Here is our target, a bacterial NADAR domain-containing protein: MKDNSQLQNLEQLAPESKTEFLILPGKTIYFCFADEIPYGCFCNFSAHDFRLDNLYWQTSEHYFQAQKFVGTPYFEKVQQTKTPLEAANLGGDRTLPLRSDWRQVKDEFMYKAVLAKFQNHADIRDILLSTGNQLLIETTSHDYYWGCGEDGSGKNRLGQILMEVRTILRHSN

And here is the 73-residue minibinder we started from: MIAEFLEAAKRLGIEISEEDAREMFRILEENPDNGEEAAEEAYAYLKKRGFGSKTIELLINLYYRVLREYRRR

Modelled complex:
């Protein structure tokens, strides 16, 4: 393998290349779009609702993005968007009043959203558990925090959180 | 290929003009040996066109999904 340090990072967090990543079956599971079967449900855009913090959430994306704006009118505006894409784009609007501690808390909110989503839907919980101990990687091109990024060096924090939730759910029965 | 892309984008709830889609395709096709550079250039183009960051991410990923399906024919 060329450049073993980069390739080993890809194997741990993300695939070697975007083209290989999108085509590779086997031990590693790659997900990107909510409409893909069976693993589209790993995407935050999947239409798997839940209640959390005594509120209704259409998707984990709505919950995650709304947490950026707790204590402002934009919390409800994000919650009430019609699609997870609208929620994501509104949450990414840099003119809006992002909470000052967002970098410190964002992983916790993503974890809570993903856990609540998979607890609320037995069918996708079974899909997640069926992956055993396989590596789960979100395919992204520019997001190097939540996904793998174009060169595969991204942190894949969403994939890591899914694997953490998988472990919790496996031991909660 | 472009017609399949535009239809798929519509099903995903992504609004993109044919003009913007064609330019994205041209950028991504013109640097086949360096996908990272092509993706960065396409991102910059679509950002200037007013697309949100998540929308751009999905559009680039959708291009590669459609390309893979097209090549399997």
């Amino acid at each position: 393998m060329k450049d073993n340090s980069q390739l080993q990072n890809l194997e741990q967090l993300a695939p070697e290349s975007k083209t290989e990543f999108l085509i590779l079956p086997g031990k590693t599971i790659y997900f990107c779009f909510a409409d893909e079967i069976p693993y589209g449900c790993f995407c935050n855009f999947s239409a798997h609702d839940f209640r959390l913090d005594n509120l209704y959430w259409q998707t984990s994306e709505h919950y995650f993005q709304a947490q950026k704006f707790v204590g402002t009118p934009y919390f409800e505006k994000v919650q009430q968007t019609k699609t997870p894409l609208e929620a994501a784009n509104l949450g990414g609007d840099r003119t809006l009043p992002l909470r000052s501690d967002w970098r410190q808390v964002k992983d916790e909110f993503m974890y809570k959203a993903v856990l609540a989503k998979f607890q609320n839907h037995a069918d996708i919980r079974d899909i997640l558990l069926s992956t055993g101990n396989q590596l789960l990687i979100e395919t992204t091109s520019h997001d190097y925090y939540w996904g793998c990024g174009e060169d595969g060096s991204g942190k894949n924090r969403l994939g890591q959180i899914l694997m953490e939730v998988r472990t919790i759910l496996r031991h909660s029965n | 290929m472009i017609a399949e892309f535009l239809e798929a984008a519509k099903r995903l709830g992504i609004e993109i003009s044919e003009e913007d889609a064609r330019e994205m395709f041209r950028i991504l096709e013109e640097n086949p040996d360096n996908g990272e550079e092509a993706a960065e250039e396409a991102y910059a183009y679509l950002k200037k066109r007013g697309f949100g960051s998540k929308t751009i991410e999905l559009l680039i990923n959708l291009y590669y999904r459609v390309l893979r399906e097209y090549r399997r024919r």

The site comprised target Leu85, Ala88 and Asn89 on a helical surface, plus loop residues Phe33 to Glu36, Phe45, Thr83 and Thr140 to His142. The binder met it mainly through helix 4. Every structure and binding outcome you will meet here was computed, not measured.

## Mutant 1

Applied to the starting design, p.Leu58Asn + p.Leu62Tyr + p.Arg68Asp was predicted to strongly disfavor binding. No reliable complex emerged. Both helix 4 leucines had rested on target Phe33, and Leu58 also on Phe45, while Arg68 had no stable partner. Polar or bulkier replacements may have suited that aromatic patch poorly.

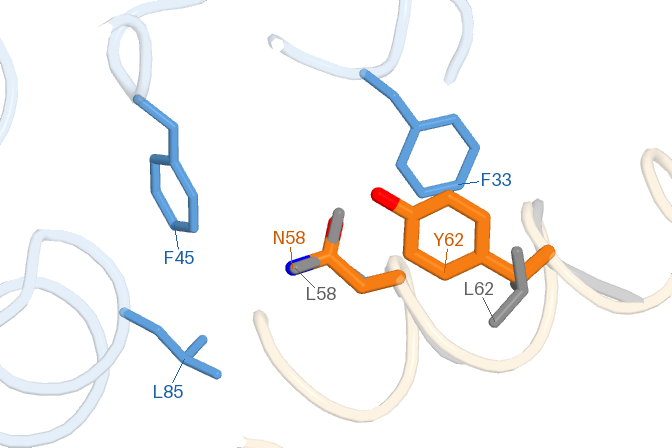
Here p.Leu58Asn + p.Leu62Tyr is overlaid on the earlier pose near target Phe33, Phe45 and Leu85, with old side chains gray, new ones orange and target residues blue. These views use one predicted model apiece and draw its polar contacts as dashes; the text counts only contacts that most of the models share.

## Mutant 2

Given p.Gly52Phe + p.Glu57Lys + p.Tyr64Pro, the binder was expected to bind far worse. Its placement became uncertain. Glu57 had hydrogen-bonded to target Ser141 and His142, and loop residue Gly52 had grazed target Asn89. Charge reversal, added bulk or a proline inside helix 4 could each have been responsible.

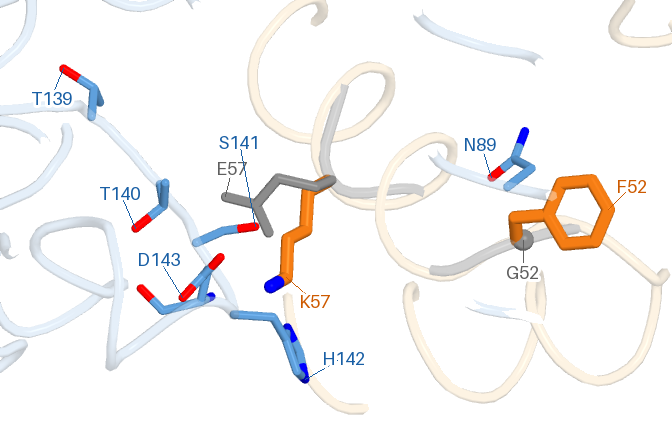
The replacements p.Gly52Phe + p.Glu57Lys are overlaid on the earlier pose, by target Asn89 and Thr139 to Asp143.

## Mutant 3

Compared with the running best, still the starting design, p.Glu57Arg + p.Arg68Met produced much looser predicted binding. Again no dependable pose appeared. Arginine, like lysine, could not accept hydrogen bonds as Glu57 could, though neither was tested alone.

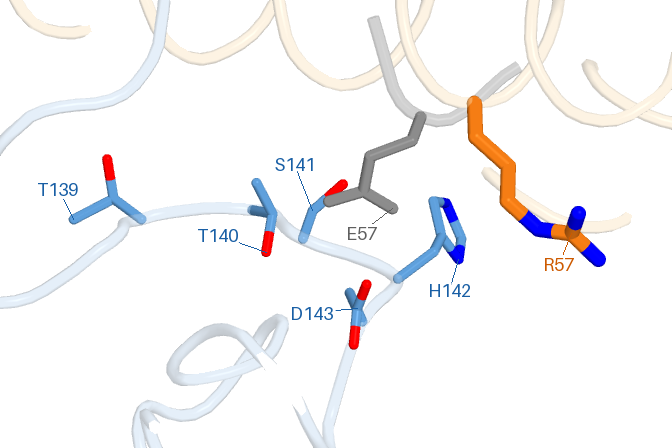
The replacement p.Glu57Arg is shown by target Thr139 to Asp143.

## Mutant 4

Applied to the running best, p.Gly52Pro + p.Lys54Ile + p.Asn61Asp strongly favored binding in the model, and all were carried forward. Pro52 settled against target Asn89. In helix 4, Lys54 had lain against target Phe45, Leu85 and Ala88; Ile54 met Ala88 and Asn89. Asp61 kept its contact with target Phe33 but traded a hydrogen bond to the Thr139 backbone for bonds to the Ser141 backbone and side chain, a natural job for a carboxylate.

The binder also shifted. Its Arg11 formed a salt bridge with target Asp35, and its Ile14 reached target Leu85. Binder Glu40 and Tyr43 left target His142, and binder Glu36 escaped the like charge of target Asp151. No single replacement could take the credit.

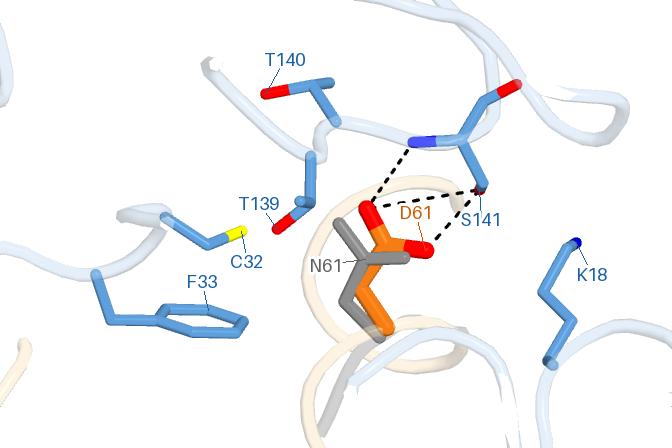
The replacement p.Asn61Asp is shown near target Cys32, Phe33 and Thr139 to Ser141.

## Mutant 5

Given p.Arg72Ala, the binder was expected to bind worse. The pose moved, but neither residue at this end of helix 4 held a lasting target contact, so the contacts offered no explanation.

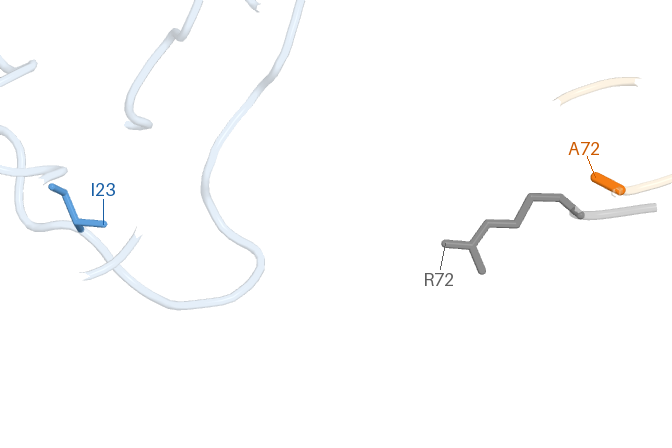
The replacement p.Arg72Ala is shown with target Ile23.

## Mutant 6

Compared with the running best, p.Ile54Trp produced much looser predicted binding. The complex could no longer be modelled reliably. Isoleucine had fitted against target Ala88 and Asn89, where a rigid indole was probably too large.

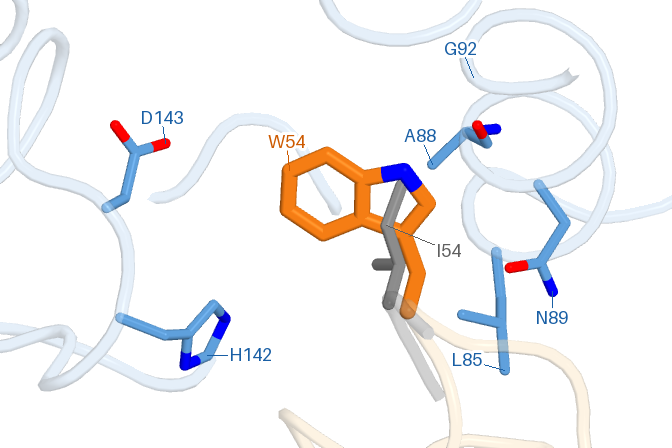
The replacement p.Ile54Trp is shown among target Leu85, Ala88, Asn89 and His142.

## Mutant 7

Applied to the running best, p.Ala39Arg + p.Leu58Val + p.Leu62Gln was predicted to disfavor binding. Arg39, in helix 3, gained a salt bridge to target Glu150 and a hydrogen bond to Ser141. But Val58 lost leucine's hold on target Phe45, Gln62 only brushed Phe33, and the shifted binder pulled its Leu12 off target Phe33 and Asp35. The new polar contacts apparently could not repay the lost packing.

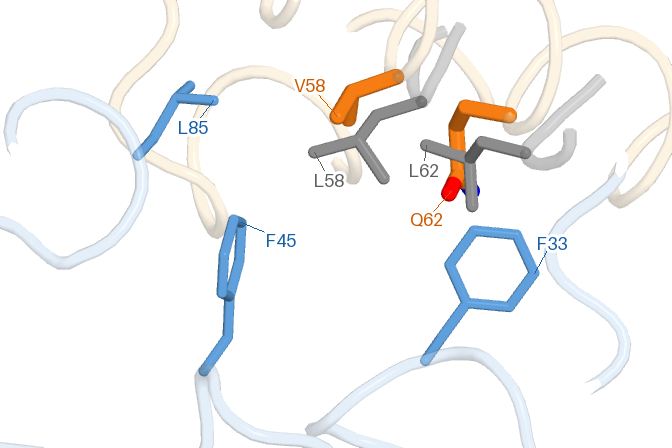
The replacements p.Leu58Val + p.Leu62Gln are shown by target Phe33, Phe45 and Leu85.

## Mutant 8

Given p.Gly13Gln + p.Lys48Arg, the binder was expected to bind better, and this became the running best. Gly13, in the loop after helix 1, had only skimmed target Leu85; glutamine supplied a side chain that lay against target Thr83. Position 48, in helix 3, had no regular partner before or after. That pointed to Gln13, although it was never tested alone.

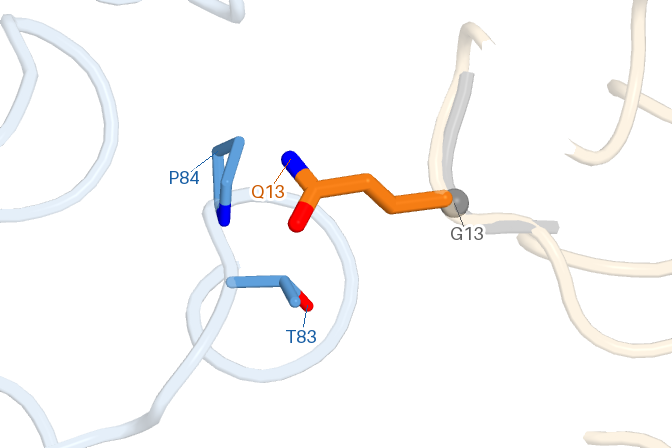
The replacement p.Gly13Gln is shown beside target Thr83 and Pro84.

## Mutant 9

Compared with the running best, p.Leu62Trp produced much looser predicted binding. No trustworthy pose remained. Leucine had nestled against target Phe33, and tryptophan probably crowded it. With the tyrosine and glutamine mutants, this suggested a preference for a medium-sized nonpolar side chain.

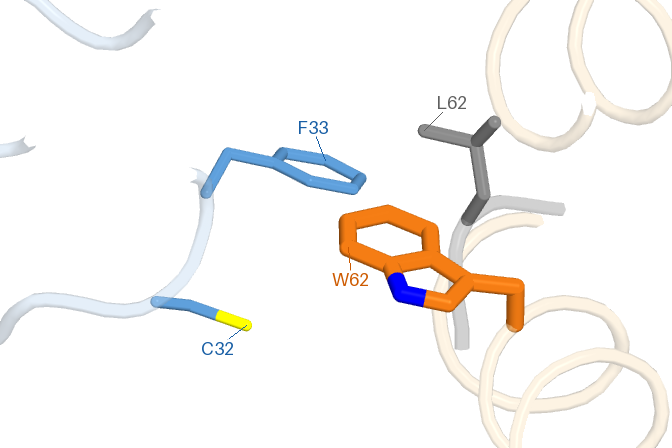
The replacement p.Leu62Trp is shown next to target Cys32 and Phe33.

## Mutant 10

Applied to the running best, p.Leu58Glu + p.Arg65Pro + p.Glu69Asp strongly disfavored binding in the model. The binder found no clear placement. Leu58 had covered target Phe45, a poor neighbor for a charge. Arg65 had leaned on target Phe33 and formed salt bridges with Asp35 and Glu36; proline could not form those and risked bending helix 4. Glu69 had no consistent target contact.

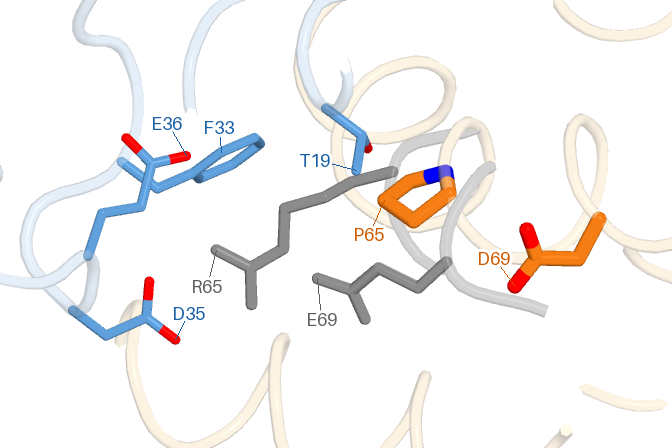
The replacements p.Arg65Pro + p.Glu69Asp are overlaid on the earlier pose, near target Phe33, Asp35 and Glu36.

## Mutant 11

Given p.Leu12Ala + p.Arg68Asp, the binder was expected to bind far worse. The pose was again unresolved. Leu12, in helix 1, had spanned target Phe33, Ala34 and Asp35, probably beyond alanine's reach. The charge reversal at 68 may also have contributed.

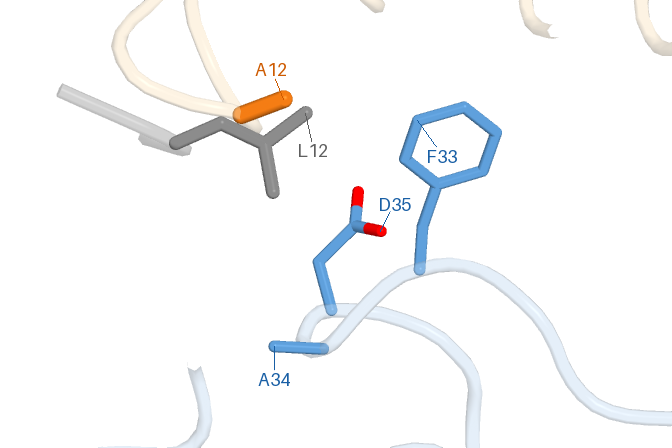
The replacement p.Leu12Ala is shown against target Phe33, Ala34 and Asp35.

## Mutant 12

Compared with the running best, p.Ile14Met + p.Arg65Lys produced looser predicted binding. Loop residue 14 still touched target Leu85. Lys65 lay against target Phe33 and Glu36 but lost arginine's salt bridges. Charge alone was seemingly insufficient, perhaps because arginine's broad tip engages carboxylates more readily, though methionine may have shared the cost.

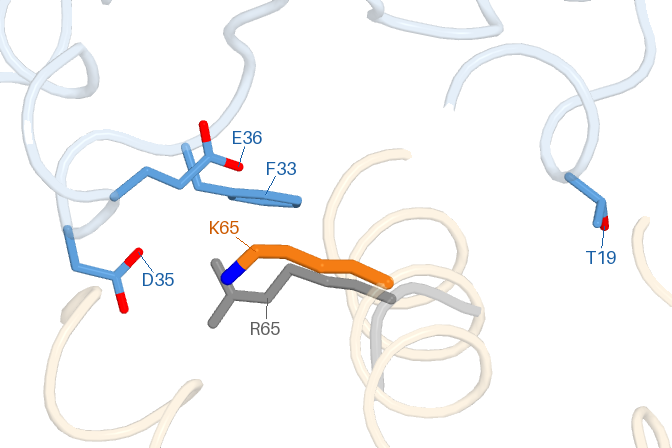
The replacement p.Arg65Lys is shown near target Phe33, Asp35 and Glu36.

## Mutant 13

Applied to the running best, p.Pro52Leu + p.Arg68Thr was predicted to strongly disfavor binding. No convincing complex formed. Pro52 had sat against target Asn89 and may have stiffened the loop before helix 4. Yet every mutant that replaced Arg68 had lost its pose, so an indirect role for that residue remained possible.

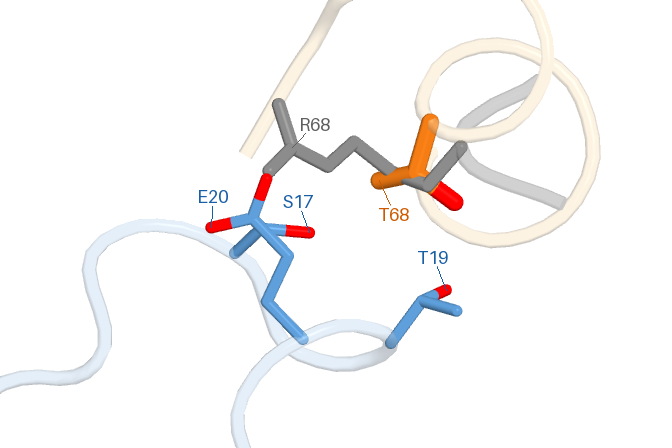
The replacement p.Arg68Thr is overlaid on the earlier pose, near target Ser17, Thr19 and Glu20.

## Mutant 14

Given p.Glu57Gln, the binder was expected to bind about as before, and glutamate stayed. By now Glu57 simply rested on target His142, without its original hydrogen bonds. Glutamine did the same, suggesting that the negative charge was dispensable.

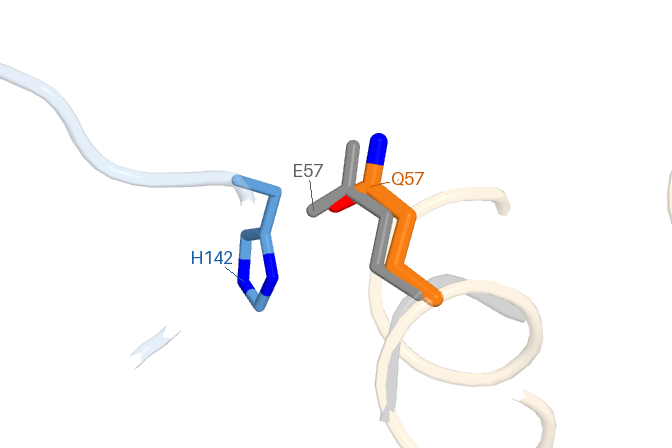
The replacement p.Glu57Gln is shown beside target His142.

## Mutant 15

Compared with the running best, p.Glu57His produced tighter predicted binding and was kept. Histidine also lay against target His142, where a flat, largely neutral ring may have fitted better. Meanwhile binder Leu58 regained target Phe33, and binder Ile54 let go of target Asn89.

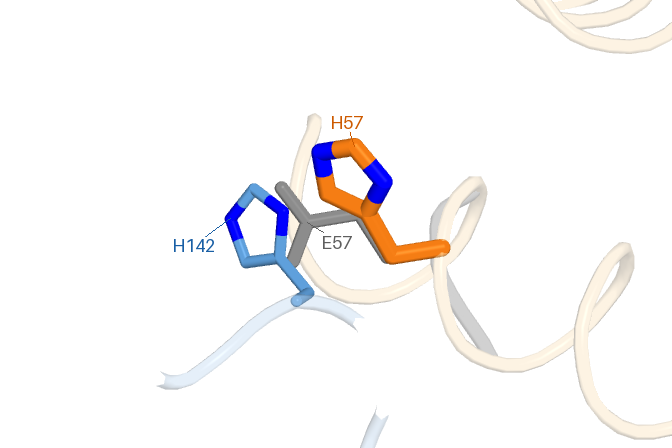
The replacement p.Glu57His is shown beside target His142.

## Mutant 16

Applied to the running best, p.Ile2Leu + p.Arg72Ala was roughly binding-neutral in the model and was not kept. Neither end of the binder made lasting target contacts, before or after. Why Ala72 cost something earlier but was tolerated here remained unexplained.

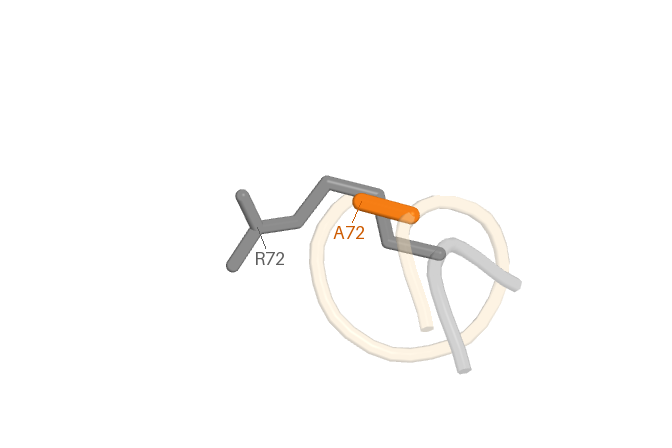
The replacement p.Arg72Ala is shown with no target residue close enough to draw.

## What the target wanted

The best design overall was mutant 15: MIAEFLEAAKRLQIEISEEDAREMFRILEENPDNGEEAAEEAYAYLKRRGFPSITIHLLIDLYYRVLREYRRR

It carried p.Gly13Gln + p.Lys48Arg + p.Gly52Pro + p.Lys54Ile + p.Glu57His + p.Asn61Asp. Its interface was modelled with confidence, and it was predicted to bind far better than the starting design.

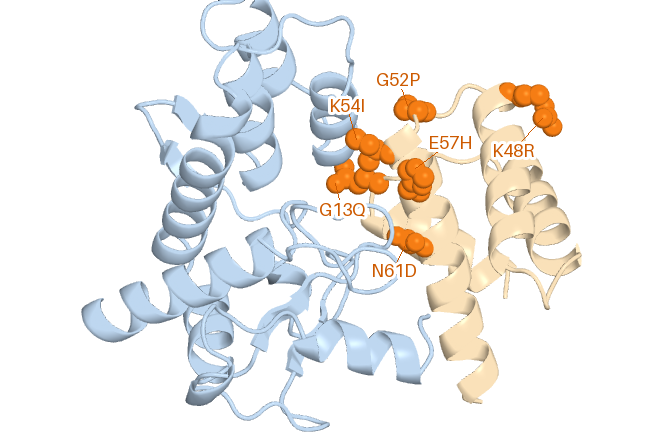
The whole final complex is shown with the target pale blue, the binder pale orange and side chains that differ from the start as orange spheres.

So, what did the predictions favor? At the center, they favored leucines at binder positions 12, 58 and 62 around target Phe33, with Leu58 also covering Phe45. Along the target's helical surface, they favored compact binder residues: Ile14 on Leu85, Ile54 on Ala88, and Pro52 and a hydrogen-bonding Thr55 on Asn89. Nearby, binder Gln13 reached target Thr83.

Around that packing, the preferred design placed arginines at 11 and 65 against the target's acidic Asp35 and Glu36 loop, a hydrogen-bond acceptor at 61 against target Ser141, and histidine at 57 against target His142.

The clearest thing to avoid was tryptophan at 54 or 62. With less certainty, since these replacements came in groups, the predictions also argued against small or polar residues in place of the central leucines, lysine or arginine at 57, proline within helix 4, and replacing Pro52, Arg65 or Arg68.